# Antibody substitutions against an AMP-binding enzyme C-terminal domain

Our target is an AMP-binding enzyme C-terminal domain-containing protein from a Hydrogenedentes bacterium.

Target sequence, possibly one domain of the protein: MSYKVIEETLLKHPDVVEVCAIAVPKPSKEREAKAFVVLREGRKATAEELKEFLCSQVNGLSEKVEVQVIDELPKSSTGAVLRRELVKLC

Starting antibody Fv, with heavy chain (HC) and light chain (LC) each numbered sequentially: VH: QVQLQESGPGLVKPSETLSVTCTVSGGSISSGPGLLGWIRQPPGKGLEWIGSIFLSGFAFYNPSLKSRVTISVDTSKNQFSLKLSSVTAADTAVYYCARRNLEVYTTSGGYVRSDSFHWGQGTLVTVSS VL: DIQMTQSPSTLSASVGDSVTITCRASQSINSKLAWYQQKPGKAPKLLIYKATILQSGVPSRFSGSGSGTEFTLTISSLQPDDFATYYCQQYNIFPYTFGQGTKLEIK

This is the structural model for those sequences.
């Protein structure tokens, strides 16, 4: 599972400003990764659209990837994404 | 019962722009996540995907047509449109619009199954002098 | 691009026969395959999506199978209304692509 490819692909969507993809804590055939997406203010994209866009660009990866739209990524005081906090949303 | 209907010019001269509009009735174009598409079929030939647009306005085009194609959506008019520039006789075809309903996640982690296509009836556009 | 290859190109059969049409993808499309029926002068009609799921209102004599790269459409107990051209389509990866079609003719 290439989390960098997931993030880079989703960032090509014009509504997307930030993405963080992580491994889910209890993976299954249908759940290996989850991408958390922050949208530009006033944007229209849904989690379903973003997943379909990912599916249409990256063969074989997206069937095991969930997408969730969130208001903001959790960050440390230095601006680093706090993946521990994202794991709690899985 | 959602229905799609194409409206096109019938005849277009070579080098001009072909324009077709799809009107959705029996429901809102925005009632759920969807992907709106255009497909064409030259007389007596097979089907070719032209491109698709997400409801957000983000579009993707067949590379064979990419520089000539624009697809747009107008949710306030319940319509989406195709423009194909610099046409030749090779662009003579029946033009179909279609809507694919996208799968929707449930709160329990499952899906509501709605991954199906609805097609319009098609409109013939002839490119001729 | 993913090439979709249908076989046979033309198939002759009688009412009451069972027939199978094959569609092969040049690379895996998982189960994102649709089957359409088209009669002359009419729009394609969706029969099956996700390789195996029958569209609402389509008779149960139509069935689909396969995943990955090989897919089949089976029509059991052919009726006069079933003589038409059939297309497969992948909708896994842009650009979406169609098979070249299979014409099912009455013998």
């Amino acid at each position: 599972m290439s989390y960098k490819v997931i993030e880079e692909t989703l960032l090509k969507h014009p509504d997307v400003v930030e993405v963080c993809a992580i491994a889910v804590p209890k993976p299954s055939k249908e759940r290996e990764a989850k991408a958390f997406v922050v949208l530009r203010e006033g944007r229209k994209a849904t989690a379903e659209e973003l997943k379909e866009f990912l599916c249409s660009q990256v063969n074989g990866l997206s069937e095991k990837v969930e997408v969730q739209v969130i208001d903001e990524l959790p960050k440390s005081s230095t601006g680093a994404v706090l993946r521990r906090e994202l794991v709690k949303l899985c | 019962q959602v229905q799609l209907q194409e409206s096109g010019p019938g005849l277009v001269k070579p080098s001009e722009t072909l324009s077709v509009t799809c009107t959705v009735s029996g429901g809102s174009i925005s009632s759920g996540p969807g992907l709106l598409g255009w497909i064409r079929q030259p007389p007596g030939k097979g089907l070719e995907w032209i491109g698709s647009i997400f409801l957000s306005g983000f579009a993707f085009y067949n590379p064979s047509l990419k520089s000539r194609v624009t697809i747009s959506v107008d949710t306030s008019k319940n319509q989406f449109s195709l423009k194909l520039s610099s046409v030749t006789a090779a662009d003579t075809a029946v033009y179909y619009c279609a809507r694919r309903n996208l799968e929707v996640y449930t709160t329990s982690g499952g899906y509501v199954r709605s991954d199906s296509f609805h097609w319009g009836q098609g409109t013939l556009v002839t490119v001729s002098s | 691009d993913i090439q979709m290859t249908q076989s046979p190109s033309t198939l002759s059969a009688s009412v009451g026969d069972s027939v199978t049409i094959t569609c092969r993808a040049s690379q895996s499309i998982n189960s994102k395959l649709a089957w359409y029926q088209q009669k002359p002068g009419k729009a394609p009609k969706l029969l099956i999506y996700k390789a195996t799921i029958l569209q609402s209102g389509v008779p149960s004599r139509f069935s689909g199978s396969g995943s990955g790269t090989e897919f089949t459409l089976t029509i059991s107990s052919l009726q006069p209304d079933d003589f038409a051209t059939y297309y497969c389509q992948q909708y896994n990866i842009f650009p979406y692509t169609f098979g070249q079609g299979t014409k099912l003719e009455i013998k």

Every structure and every change in binding here comes from computation, not from measurement.

## The heavy-chain loops

We begin in CDR-H3 with HC Tyr105→Arg, where the tyrosine rests against Lys51 on a target helix. Predicted affinity falls. The arginine finds no lasting partner, and nearby contacts shift: HC Phe58 leaves target His13, while HC Phe60 gains Gln57 and LC Ile93 gains Gln57 and Val58. A positive side chain is probably a poor substitute for a ring lying against a lysine.

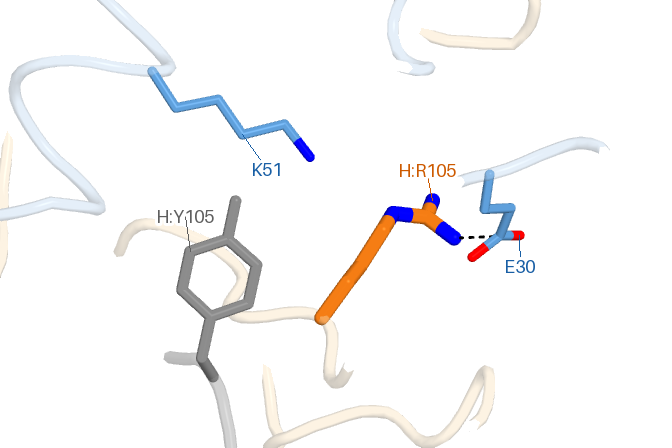
HC Tyr105→Arg near target Glu30 and Lys51, with the old side chain in gray, the new one in orange and target residues in blue. The close-ups each come from a single predicted structure, whose polar contacts are dashed; a bond that most other predictions lack is treated as absent in the text.

Trial 2 is HC Phe54→His, in CDR-H2. This phenylalanine lies across Glu49, Glu52 and Phe53 of the same helix. The predicted effect is strongly negative, and the antibody can no longer be placed reliably on the target. Histidine keeps a ring, but a smaller, more polar one, which likely covers this patch poorly.

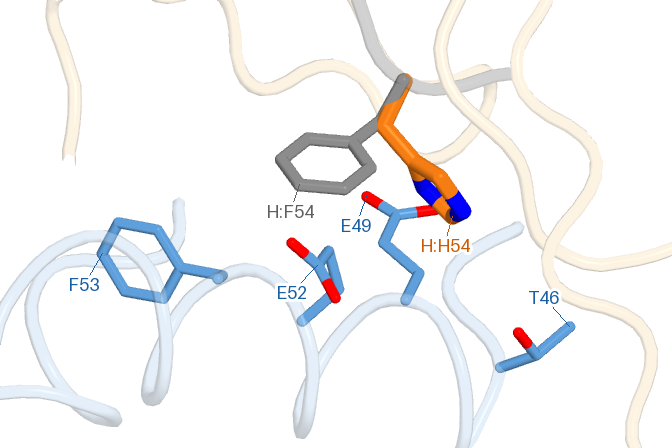
HC Phe54→His beside target Thr46, Glu49, Glu52 and Phe53.

What about HC Phe54→Leu, facing the same three residues? Predicted affinity falls steeply, again without a trustworthy model of the complex. Leucine is hydrophobic but has no ring. Taken together, the two variants suggest that this spot needs a broad face that is both flat and nonpolar.

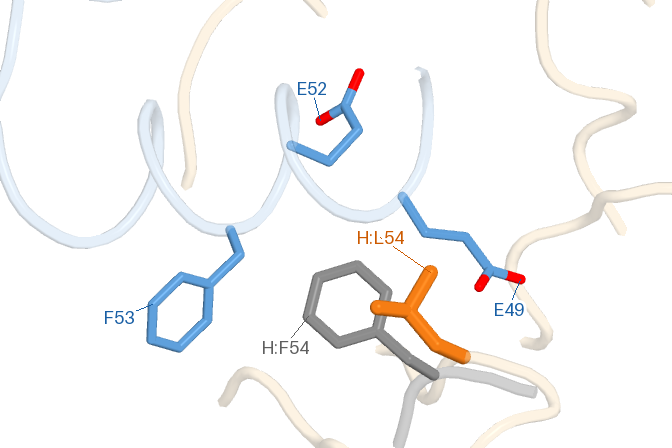
HC Phe54→Leu with target Glu49, Glu52 and Phe53.

Trial 4 makes the same exchange further along CDR-H2, with HC Phe60→Leu. The old ring sits against target Phe53. Here predicted affinity rises, and we carry Leu60 forward. The leucine still touches Phe53, so the contacts do not explain the gain, though a smaller side chain may fit more comfortably. Notice that two phenylalanines touching the same target residue can have quite different requirements.

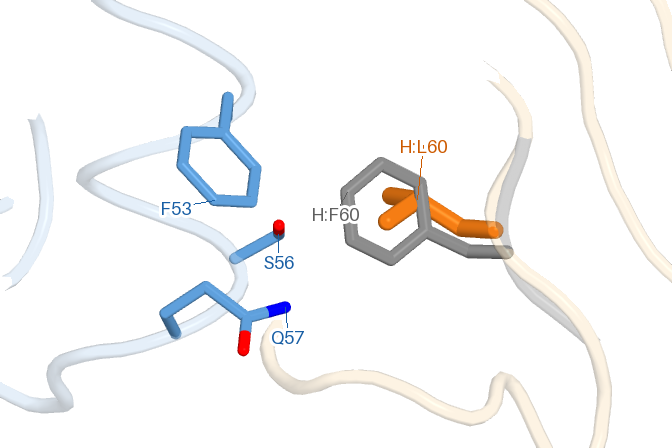
HC Phe60→Leu near target Phe53, Ser56 and Gln57.

Now consider HC Gly110→Arg, at a CDR-H3 position with no stable contact to the target. The predicted effect is positive, so Arg110 joins Leu60 in the best design so far. The arginine has no stable contact either. It might restrict the loop's flexibility or complement the acidic helix from a distance, but both ideas are conjecture.

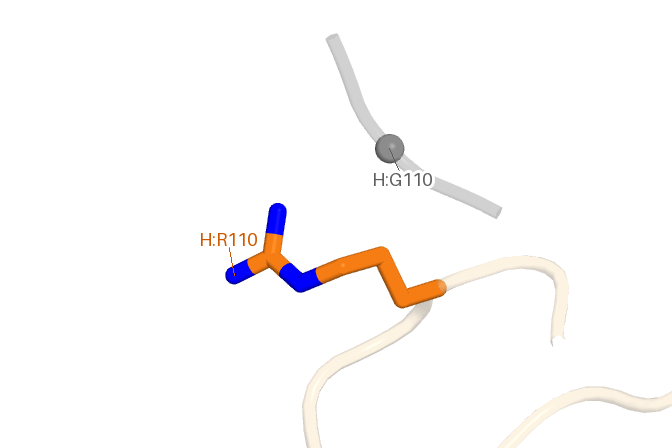
HC Gly110→Arg, with no target residue close enough to be drawn.

## Around Glu48, Lys51 and Glu52

Trial 6 takes us to CDR-L1 and LC Lys32→Arg. The lysine forms a salt bridge with target Glu52. Predicted affinity is essentially unchanged, and we keep the lysine. Arginine makes the same bridge, so either positive group seems to serve.

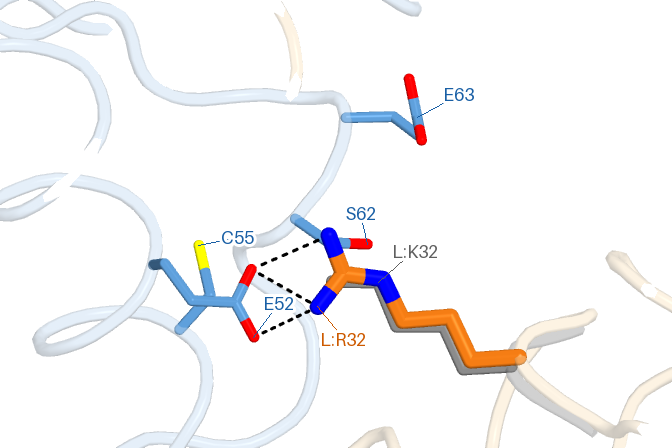
LC Lys32→Arg near target Glu52, Cys55, Ser62 and Glu63.

In CDR-H1, the substitution is HC Pro33→Ser, at a proline nestled against target Glu48. This time predicted affinity falls. Serine only grazes the glutamate. The proline ring probably supplies a small nonpolar surface, and it may also hold the loop in shape.

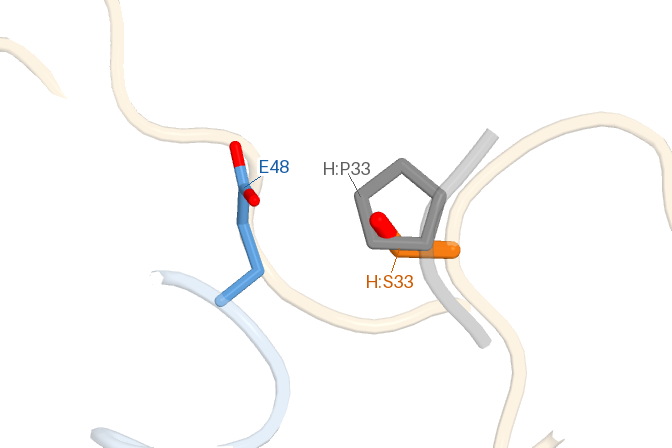
HC Pro33→Ser beside target Glu48.

Trial 8, LC Tyr96→Ser, changes a CDR-L3 residue that just brushes target Glu52. The predicted effect is negative. Serine makes no persistent contact, presumably because it is too short to reach. The tyrosine may also support the neighboring loops, so a faint contact need not mean a dispensable residue.

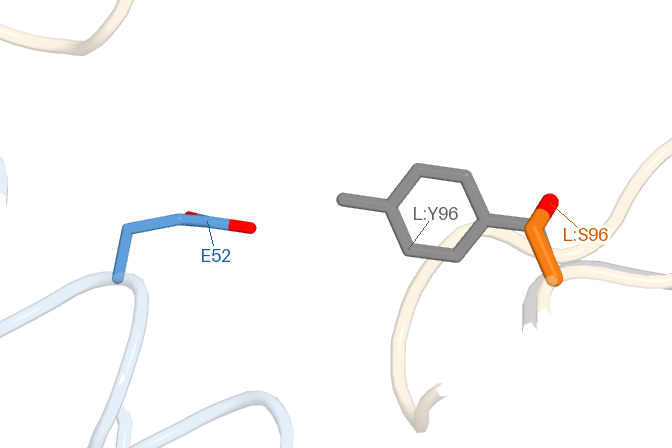
LC Tyr96→Ser with target Glu52.

We return to CDR-H3 for HC Tyr105→Asp. In the best design so far, the tyrosine lightly touches target Glu48, Lys51 and Glu63. Predicted affinity falls sharply, and no dependable binding pose emerges. You might expect aspartate to pair with Lys51, but it also brings a negative charge toward two glutamates. Since arginine also lowers predicted affinity here, losing the ring is likely the shared problem, with repulsion perhaps adding to it.

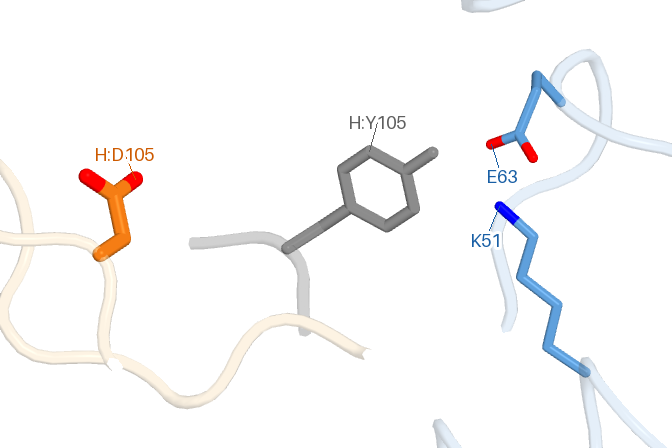
HC Tyr105→Asp near target Lys51 and Glu63.

## The patches at Phe53, Glu52 and Asn59

Trial 10 adds a single hydroxyl group, with HC Phe58→Tyr in CDR-H2. The phenylalanine fits against target Phe53 and against His13 and Pro14 from a neighboring loop. The predicted effect is large and negative, leaving the antibody's position uncertain. A plausible reading is that this niche has no room for the hydroxyl, or no partner to compensate for burying it.

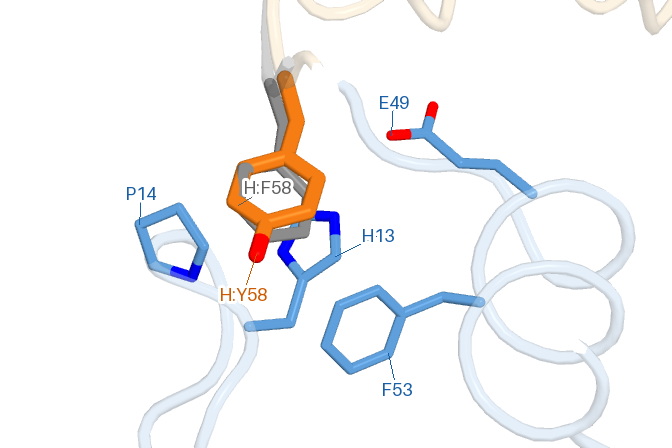
HC Phe58→Tyr among target His13, Pro14, Glu49 and Phe53.

Next comes HC Arg100→Trp in CDR-H3, replacing an arginine that forms a salt bridge with target Glu52. The predicted effect is about neutral, and Arg100 stays.

The tryptophan has no regular contact with the target, and the bridge from LC Lys32 to Glu52 disappears too. Meanwhile, HC Ser56 gains a backbone hydrogen bond to target Glu49, and HC Thr106 settles against Glu48. These gains may offset the losses, or the salt bridges may contribute little, as often happens when charges are exposed to water.

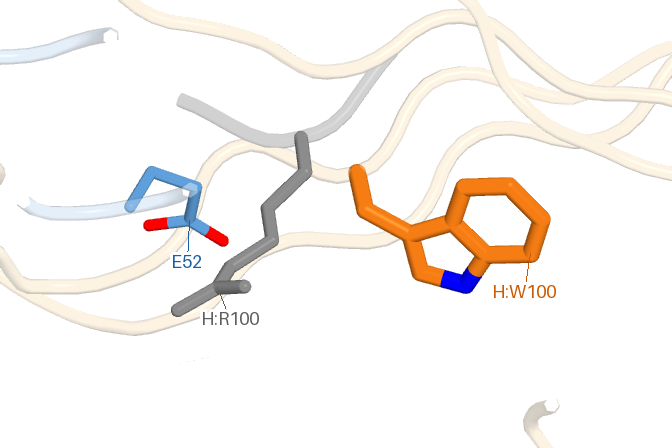
HC Arg100→Trp beside target Glu52.

Trial 12 is LC Asn92→Leu. This CDR-L3 asparagine makes a hydrogen bond to Asn59, in the target loop after the helix. We see a large fall in predicted affinity, with no convincing docked arrangement. Leucine is similar in size but its side chain cannot form hydrogen bonds, so it would probably leave Asn59 short of a polar partner.

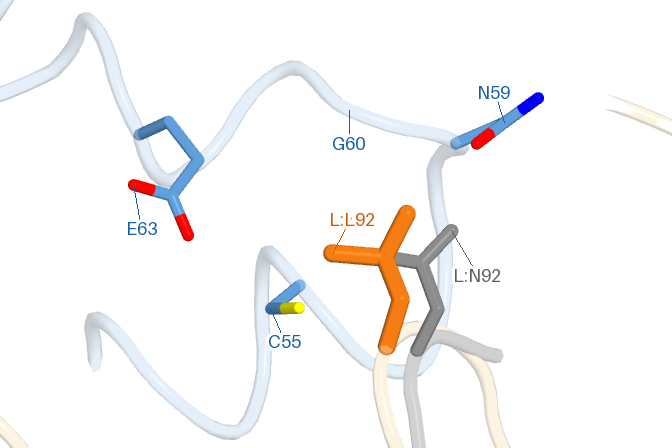
LC Asn92→Leu near target Cys55, Asn59, Gly60 and Glu63.

With HC Leu60 and Arg110 now in place, HC Phe54→Leu comes up again. The ring still spans target Glu49, Glu52 and Phe53. Predicted affinity falls heavily, and the binding pose is once more unresolved. The two retained substitutions apparently do not make up for the missing aromatic surface.

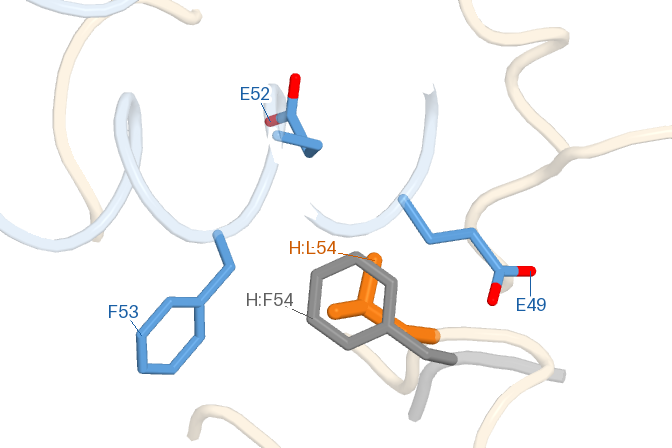
HC Phe54→Leu in the updated design, with target Glu49, Glu52 and Phe53.

Trial 14 repeats HC Phe54→His on that same background, against the same three residues. The predicted effect is again severely negative, with no reliable placement. Both replacements behave alike on both backgrounds, which strengthens the case for a full-sized nonpolar ring.

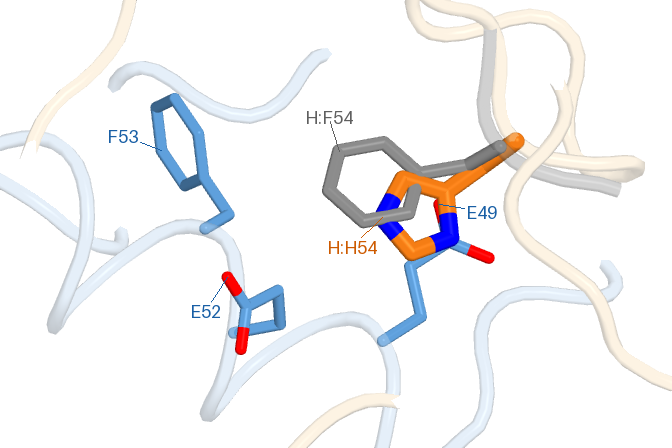
HC Phe54→His in the updated design, with target Glu49, Glu52 and Phe53.

## CDR-L3 and CDR-H3 along the helix

Now take LC Tyr91→Lys, at a CDR-L3 tyrosine that only skims target Glu52. Predicted affinity falls a long way, and the complex cannot be modelled with confidence. So slight a contact does not account for so large a loss. Perhaps the ring braces the antibody's own loops, or another positive charge sits badly near LC Lys32 and HC Arg100.

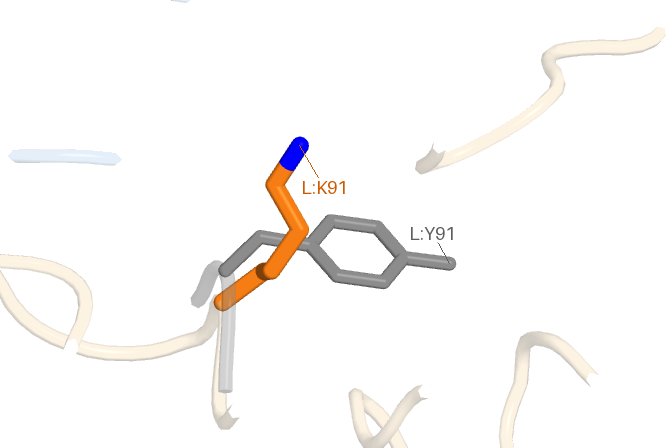
LC Tyr91→Lys, with no target residue close enough to be drawn.

Trial 16 stays in that loop with LC Phe94→Thr. The phenylalanine's backbone forms a hydrogen bond with the backbone of target Ser56. Predicted affinity rises, and Thr94 becomes part of the best design so far.

The backbone bond survives, threonine adds a hydrogen bond to target Gln57, and the neighboring LC Ile93 now leans on Gln57 too. A small polar side chain seems to suit this polar end of the helix better than a bulky ring.

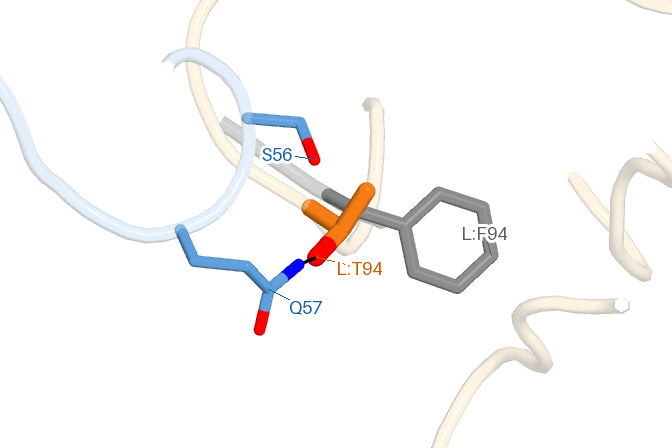
LC Phe94→Thr with target Ser56 and Gln57.

In trial 17 we have HC Leu102→Lys, where the CDR-H3 leucine lies against target Glu52. The predicted effect is negative, and the leucine stays. Despite its opposite charge, lysine holds no contact with the target. HC Pro33 also loses its packing on Glu48, HC Tyr105 its backbone hydrogen bond to Glu48, and LC Tyr96 its hydrogen bond to Glu52. The leucine's nonpolar contact probably helps seat the surrounding loops.

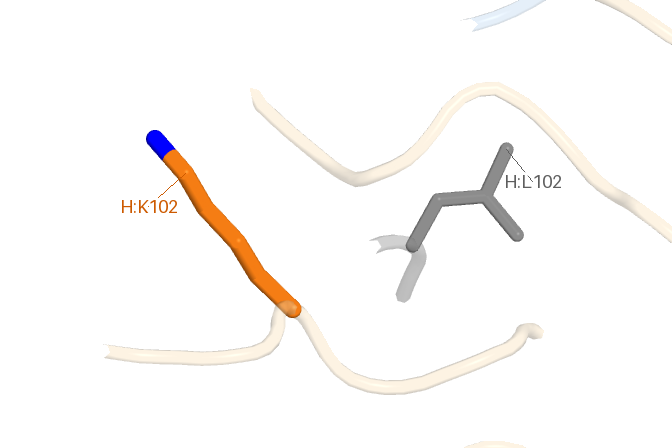
HC Leu102→Lys, with no target residue close enough to be drawn.

## What this target wants

The best design overall combines HC Phe60→Leu, HC Gly110→Arg and LC Phe94→Thr. Its predicted affinity is far above that of the start, and its interface is modelled with confidence.

Its sequence is: VH: QVQLQESGPGLVKPSETLSVTCTVSGGSISSGPGLLGWIRQPPGKGLEWIGSIFLSGFALYNPSLKSRVTISVDTSKNQFSLKLSSVTAADTAVYYCARRNLEVYTTSGRYVRSDSFHWGQGTLVTVSS VL: DIQMTQSPSTLSASVGDSVTITCRASQSINSKLAWYQQKPGKAPKLLIYKATILQSGVPSRFSGSGSGTEFTLTISSLQPDDFATYYCQQYNITPYTFGQGTKLEIK

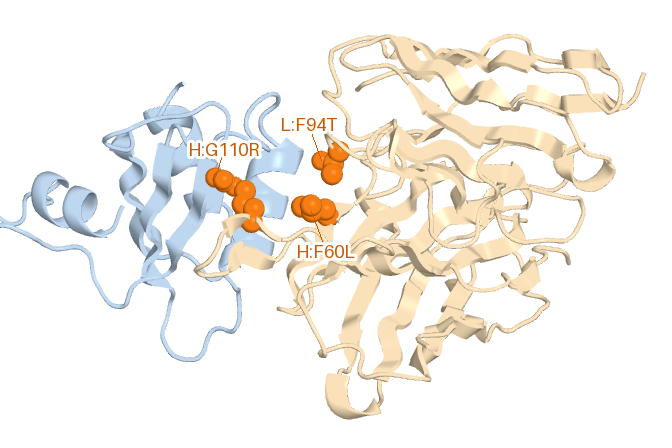
The whole final complex, with the target in pale blue, the antibody in pale orange and the side chains that differ from the start as orange spheres.

The interface follows the target helix from Glu48 to Gln57 and extends onto the loops carrying His13, Pro14 and Asn59. Around target Phe53, the predictions favor nonpolar side chains of particular shapes: phenylalanine at HC 54 and 58, and leucine at HC 60.

Along the charged stretch of the helix, they favor HC Pro33 against Glu48, HC Leu102 against Glu52, and tyrosines at HC 105, LC 91 and LC 96. In the final model, HC Tyr105 packs against target Lys51 and makes hydrogen bonds to it, to Glu48 and to the backbone of Val65, while LC Tyr96 bonds to Glu52. The salt bridges to Glu52 look more negotiable, and arginine is favored at HC 110 without any steady contact.

At the helix end and the following loop, the predictions favor compact polar partners: LC Thr94 for target Ser56 and Gln57, and LC Asn92 for Asn59, with LC Ile93 packing alongside.

They argue against histidine or leucine at HC 54, an added hydroxyl at HC 58, leucine at LC 92, and serine at HC 33 or LC 96. They also discourage trading HC Leu102, HC Tyr105 or LC Tyr91 for a charged residue just because an opposite charge lies nearby.